User: The target is a bacterial antibiotic biosynthesis monooxygenase, or one domain of it: MLAVFAKCIVQKGQEGEFLKLAHALAEKSREEAKNVSYDVLTDPQGTDNAYYFLEKWQDKAGLDLHMQQQYFVDTIAAVGKISEGDLEIHLYETV

The starting nanobody is: QVQLVESGGGLVQAGGSLRLSCTASGRILKIYFMAWFRQAPGKEREFLATVISATDDKYYMDSVKGRFTISRDKGKNTVYLQMDSLKPEDTAVYYCTALAESEIIIQYWGQGTQVTVSS

Here is the predicted structure of the unmutated complex.
Amino acid sequence: MLAVFAKCIVQKGQEGEFLKLAHALAEKSREEAKNVSYDVLTDPQGTDNAYYFLEKWQDKAGLDLHMQQQYFVDTIAAVGKISEGDLEIHLYETV
Amino acid sequence: QVQLVESGGGLVQAGGSLRLSCTASGRILKIYFMAWFRQAPGKEREFLATVISATDDKYYMDSVKGRFTISRDKGKNTVYLQMDSLKPEDTAVYYCTALAESEIIIQYWGQGTQVTVSS
């Protein structure tokens, strides 16, 4: 099983718009056959404009397909307008 | 790492055409999509078009549909933006972006190429 951890820093004042986009992304992602889980997170001890994605996928092929869906590409484009820095996506395997 | 380099910008008269290109180089295991954005002075960065690597599906913002065409050279990790019927409001810095896997997956951005459309 593949785990995904990604971090997004959102421009101050754009947190509400980001959460709309992120929750819609999560909802659509959970509908994919190979998605196991999809969570949007904050760090209660971190900054209020940092958000995280914690995901599980059955395999890499499922994740690869997900990142090529139109709704994913549209969401990344919209988030790019209100985010800071680069999106970095880290992959892990469950043991 | 991966680098994106745009080229093909310049000065063109209204009604004219330009073709932008962007090449991704470095240690690339996979490209998921490549896309074009632009930013005019004093305005927000604007999405224009994207091409999905696995399916070659293409998506366009309504404002450029019918005038701009995205395409790619699969063998060269290169994306193109053919811009026809150019208007002064198309004046902007044009940026290439790619979601690509090297050691990790990152959305990479080029440094931009200036397009100026004179009336």

Where does it sit?

Model: It spans a helical stretch of the target, K60 to K81, and the strand from L87 to L91. The binder's CDR1, CDR2 and framework meet the helical part, while CDR3 reaches it too and pairs with the strand through backbone hydrogen bonds. Numbering is sequential along each chain, not by an antibody scheme. All structures and outcomes here are computed, not measured. Each mutant is compared with the reference, the best design so far.

User: What does K30R/E101L do?

Model: Predicted affinity falls. In the reference, binder K30 in CDR1 forms a salt bridge with target D64, and E101 in CDR3 forms one with target K60, though it also lies near the like-charged D64. Arginine keeps its charge, but leucine cannot pair with K60. That may be the cost, although the mutant has no reliable pose to check.

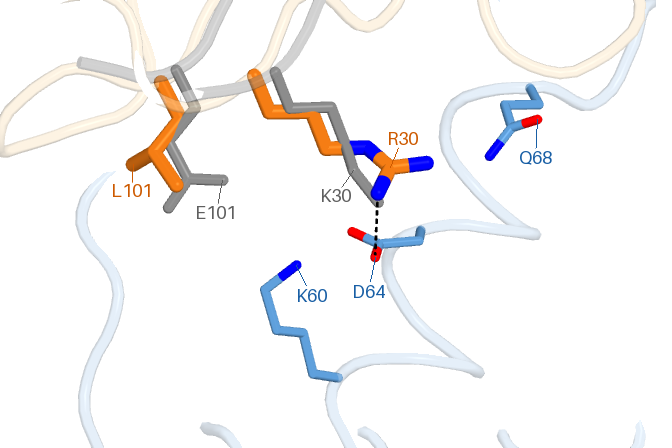
K30R/E101L near target K60, D64 and Q68, with old side chains gray, new ones orange and target residues blue. Throughout, dashed lines are the polar contacts of just the one model drawn; the description keeps to bonds found in a majority of the models.

User: And T50A/I105F?

Model: This mutant ranks far lower and cannot be placed with confidence. Binder T50 in CDR2 rests on target V73, while I105 in CDR3 lies against target M67, I89 and L91 and makes a backbone hydrogen bond with I89. Alanine may leave a gap, or phenylalanine may crowd that hydrophobic patch.

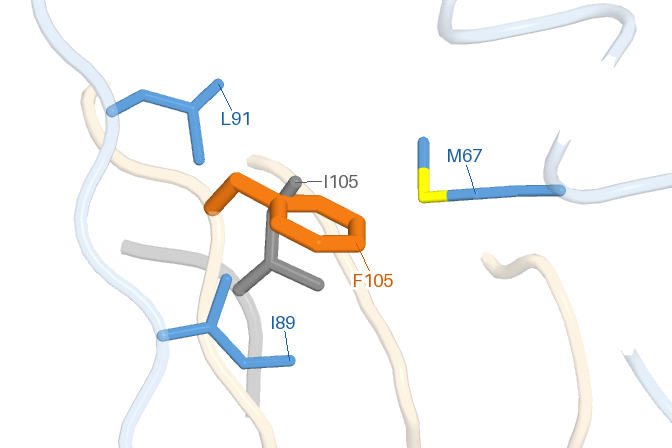
I105F beside target M67, I89 and L91.

User: How about F33H/I52L/I104N/I105P?

Model: Predicted affinity is much lower, and the pose is uncertain. In the reference, binder F33 touches target V73, I52 touches Q68 and V73, and I104 touches H90. Histidine and asparagine make these contacts more polar. Proline at 105 has no backbone NH and could disrupt pairing with target I89, though no one mutation can be singled out.

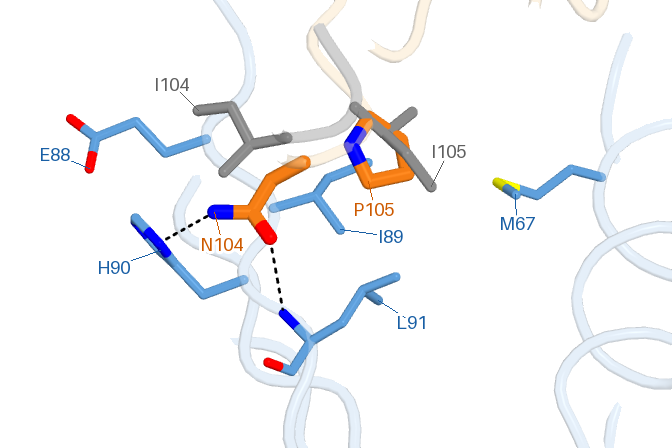
I105P and I104N with target M67, E88, I89, H90 and L91.

User: What happens with S53W/Q107W?

Model: Predicted affinity rises, and this becomes the reference. Binder Q107 in CDR3 offers only a backbone hydrogen bond to target L87. Tryptophan keeps it and lays its large ring against target I76, G80 and L87. In CDR2, S53 grazes target Q68 and W53 makes no lasting contact, so W107 is the likelier contributor.

Binder framework residues F37 and F47 also gain contacts with target G80 and K81, respectively. Binder K30 loses its salt bridge, and A54 its backbone hydrogen bond to target Q68.

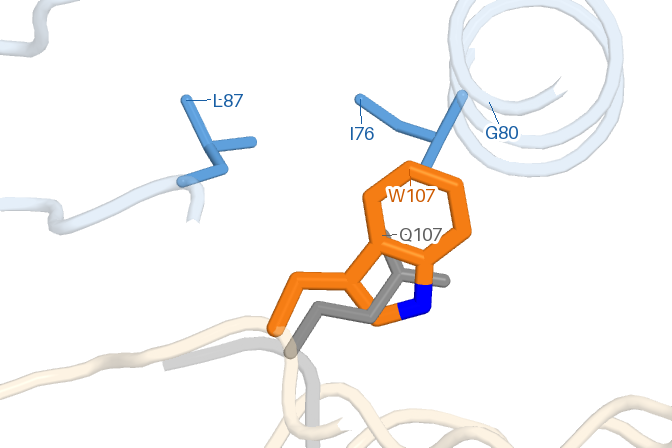
Q107W beside target I76, G80 and L87.

User: What about L29K/F33I?

Model: It is strongly disfavored by the calculation, with no dependable pose. Both positions are in CDR1. Binder L29 has no stable target contact, while F33 now lies against target V73 and I76. The pair adds a charge and removes an aromatic ring, and this mutant cannot tell those effects apart.

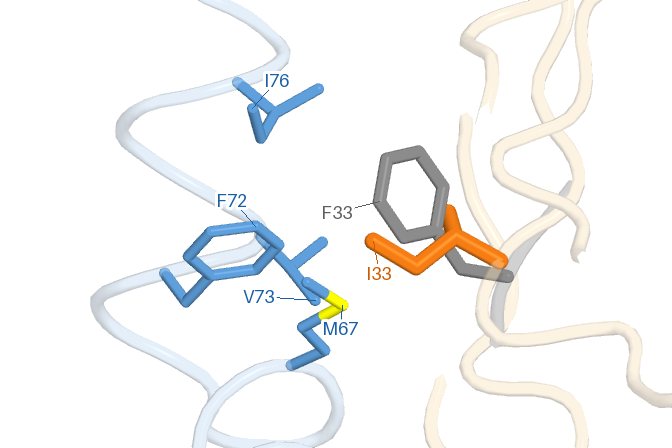
F33I with target M67, F72, V73 and I76.

User: And Y32K?

Model: Predicted affinity falls sharply. Binder Y32 in CDR1 hydrogen-bonds to target D64 and nestles against D64, M67 and Q68. Lysine might seem a natural partner for aspartate, yet no convincing pose emerges. Its flexible chain probably cannot replace both the ring's broad surface and the hydroxyl's placement.

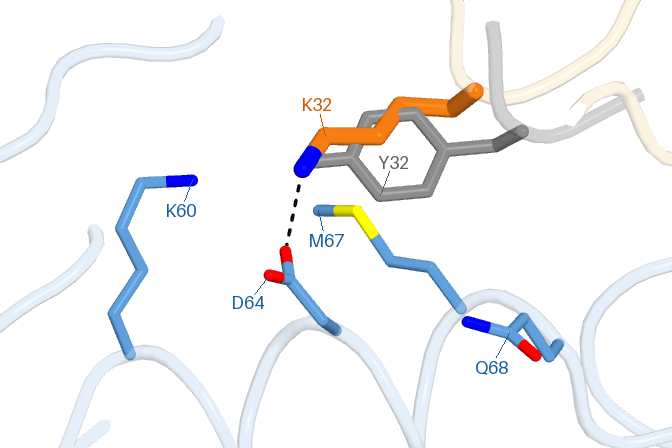
Y32K among target K60, D64, M67 and Q68.

User: How does F33I/I106V fare?

Model: It ranks higher, and both mutations carry forward. Binder I33 contacts target F72 and V73, where phenylalanine contacts V73 and I76. In CDR3, V106 keeps the contact with target E88 and adds D86. Binder K30 regains its salt bridge to target D64 but packs less against it, R45 reaches target K81, and W107 reaches V79. The smaller side chains may let the surfaces settle together, though neither gets the credit alone.

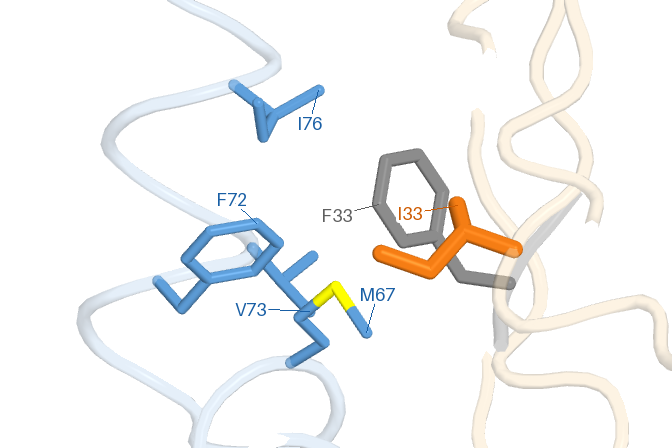
F33I beside target M67, F72, V73 and I76.

User: What does Y108D do?

Model: Predicted affinity is higher, making this the reference. Binder Y108 in CDR3 only brushes target D86, and aspartate puts a negative charge near that acidic residue, which would ordinarily repel. Binder I104 gains contact with target H90, while V106 loses D86 and E88. These contacts do not explain the gain.

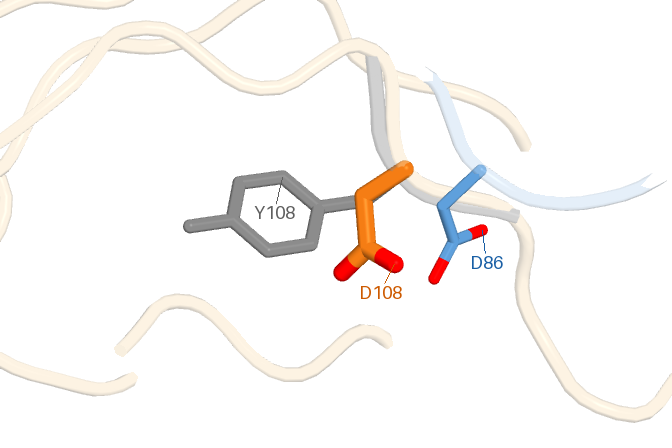
Y108D near target D86.

User: And D56N/D108Y?

Model: The mutant ranks much lower. Binder position 56 in CDR2 has no consistent target contact with either side chain. The restored Y108 again skims target D86, and binder V106 recovers its contact with target E88. The direction agrees with the previous comparison at 108, but D56N may contribute, and the contacts offer no clear cause.

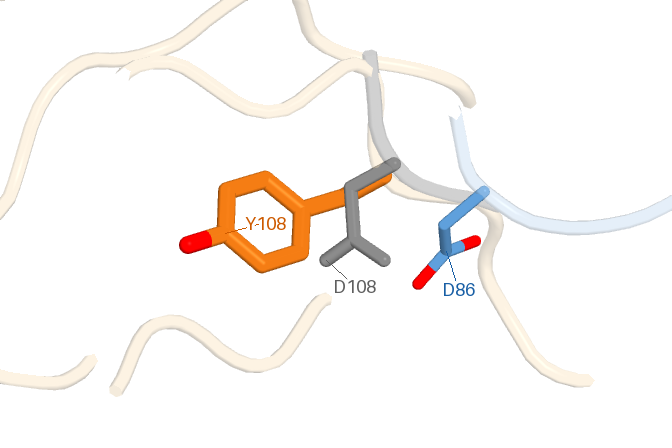
D108Y near target D86.

User: What about L29K alone?

Model: Predicted affinity drops steeply, and the pose is unreliable. Since binder L29 makes no steady contact with the target, the effect is probably indirect: leucine may anchor the shape of CDR1 in a way a charged lysine cannot. This mutation could be enough to account for the earlier L29K/F33I result.

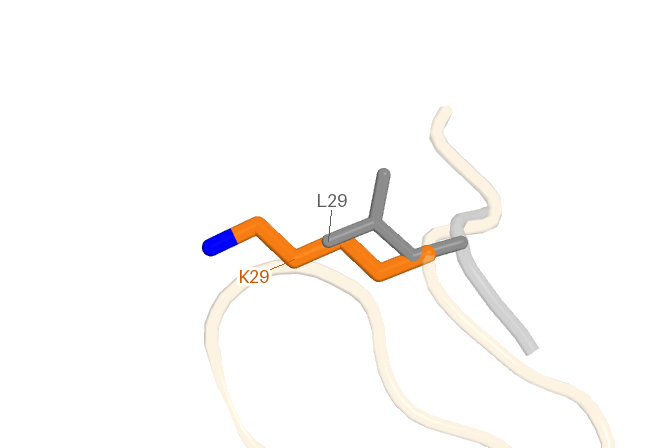
L29K, with no target residue close enough to be drawn.

User: How does T50Q/I104V compare?

Model: The calculation strongly disfavors it and finds no trustworthy pose. Binder T50 is only just in contact with target V73, and I104 lies across E88 and H90 on the target strand. The longer, polar glutamine may fit poorly beside V73, or valine may cover too little of the strand.

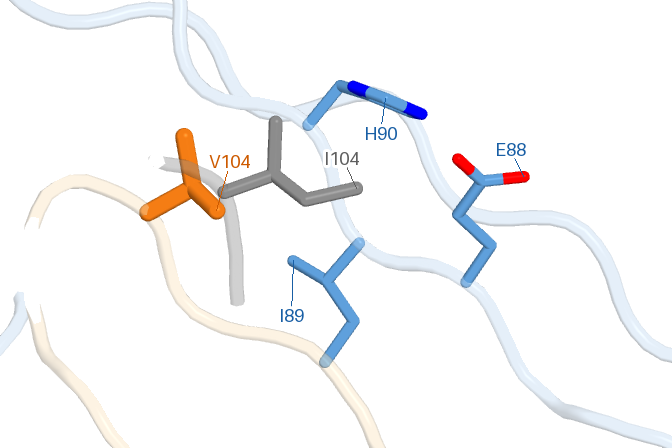
I104V beside target E88, I89 and H90.

User: And I33F/L99Y?

Model: Predicted affinity is lower. Binder F33 keeps target F72 and V73 and adds I76. In CDR3, Y99 keeps leucine's contacts with target M67 and F72 and adds I76 and I89, while binder K30 again packs against target D64. More contact is therefore no guarantee of a better rank. Two rings may crowd this patch, or the tyrosine hydroxyl may be costly to bury.

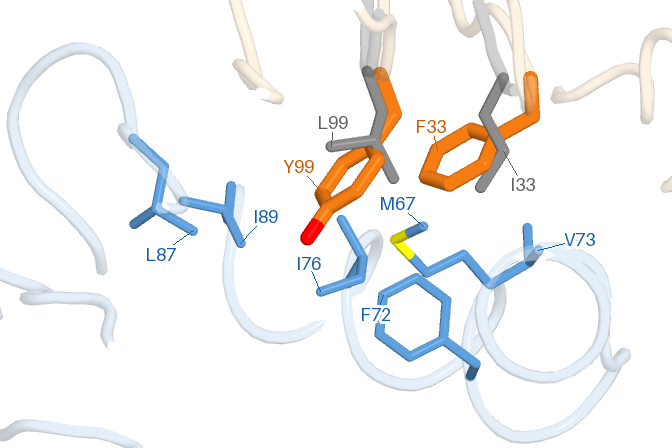
L99Y and I33F with target M67, F72, V73, I76, L87 and I89.

User: What comes of T50I/Y59I/L99K/I105M?

Model: It ranks far lower, without a credible pose. Binder Y59 in CDR2 touches and hydrogen-bonds to target Q70, a bond the isoleucine side chain cannot make. L99K brings a charge to hydrophobic target M67 and F72, I105M removes a branched side chain from M67, I89 and L91, and T50I adds bulk near V73. Any of these could contribute.

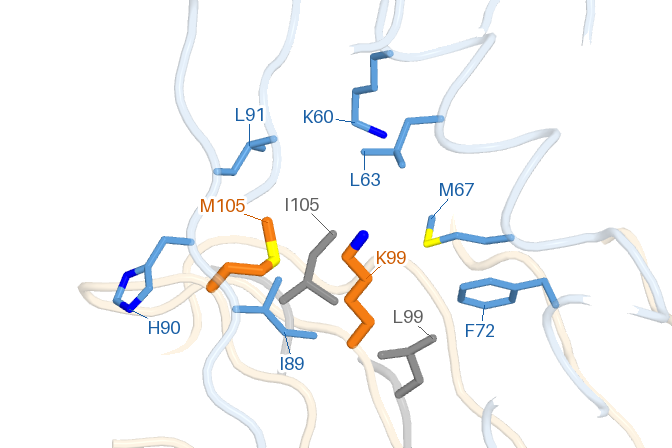
I105M and L99K with target K60, L63, M67, F72, I89, H90 and L91.

User: What about I33L/I105T?

Model: Predicted affinity falls a long way, and the placement is uncertain. Leucine changes the branching of binder residue 33 against target F72 and V73. Threonine at 105 is branched like isoleucine but smaller and polar, plausibly a poor match for target M67, I89 and L91. The two effects cannot be separated.

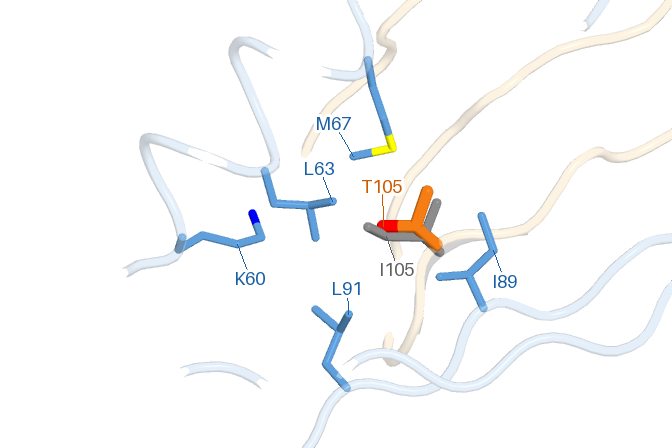
I105T, laid onto the earlier design's pose, with target K60, L63, M67, I89 and L91.

User: And I52V/A100V/I104Y/D108M?

Model: This mutant is favored by the calculation and becomes the reference. Binder Y104 keeps isoleucine's contacts with target E88 and H90 and adds a hydrogen bond to E88. M108 rests against target D86 without aspartate's like charge. Both are plausible gains, though neither is isolated.

Binder V52 keeps target Q68 but loses V73, which binder Y59 now reaches. Position 100 in CDR3 has no steady target contact before or after, and binder K30 moves near the like-charged target K60.

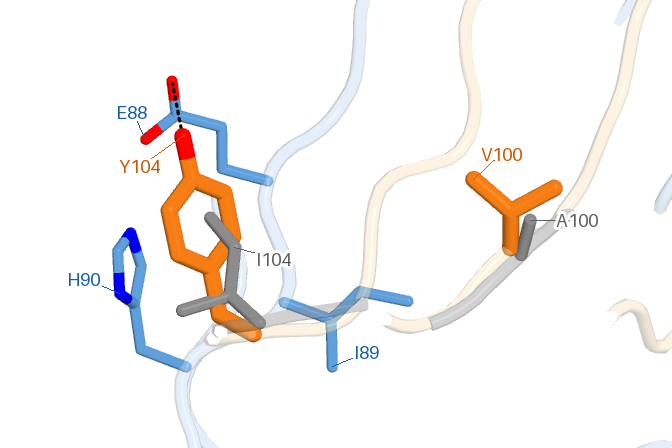
I104Y and A100V with target E88, I89 and H90.

User: How does Y32M/Y59M/Y104Q/W107T do?

Model: Predicted affinity is far lower, and no reliable pose remains. In the reference, binder Y32 hydrogen-bonds to target K60 and D64, Y59 to Q70, and Y104 to E88, while W107 covers I76, V79, G80 and L87. Removing all four rings probably sacrifices both packing and polar contacts, in unknown shares.

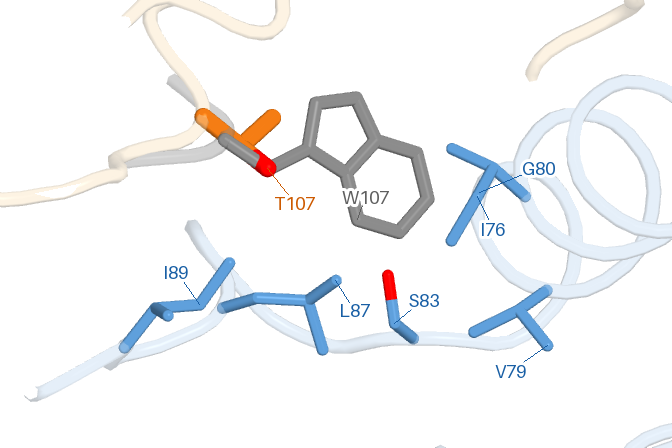
W107T with target I76, V79, G80, S83, L87 and I89.

User: Which design is best overall, and what does this target want?

Model: The best carries F33I/I52V/S53W/A100V/I104Y/I106V/Q107W/Y108M. It ranks far higher than the start and has a confidently predicted interface. Its sequence is: QVQLVESGGGLVQAGGSLRLSCTASGRILKIYIMAWFRQAPGKEREFLATVVWATDDKYYMDSVKGRFTISRDKGKNTVYLQMDSLKPEDTAVYYCTALVESEYIVWMWGQGTQVTVSS

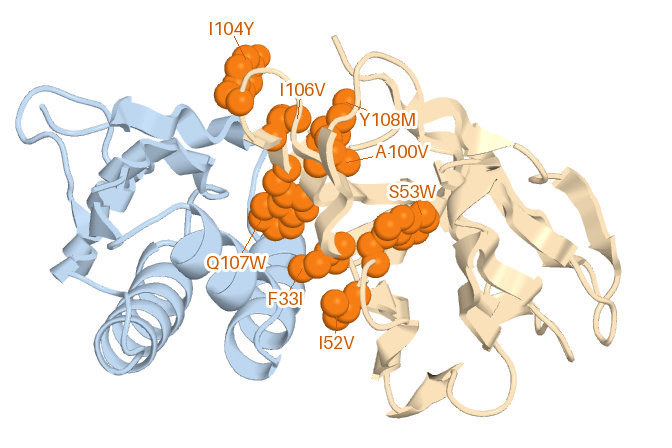
The final complex, with the target pale blue, the binder pale orange and side chains that differ from the start as orange spheres.

The predictions favor a hydrophobic center of moderately sized side chains: binder I33 on target F72 and V73, L99 on M67 and F72, and I105 on M67, I89 and L91. They favor a large ring at binder 107 over target I76, V79, G80 and L87, with binder 105 and 107 keeping their backbone bonds to the strand. Binder framework residues F37, R45, F47 and W109 add contacts from target A77 to D86.

Around that center, the favored design uses tyrosines that both pack and hydrogen-bond: binder Y32 with target K60 and D64, Y59 with Q70, and Y104 with E88. Binder K30 and E101 form salt bridges with target D64 and K60, respectively. At binder 108, aspartate ranks above tyrosine, and the best design has methionine.

The clearest things to avoid are lysine at binder 32 and at 29, even though 29 lies off the interface. Every mutant that replaces binder T50, L99 or I105 also ranks lower, but each carries other mutations, so keeping those residues is a more tentative preference.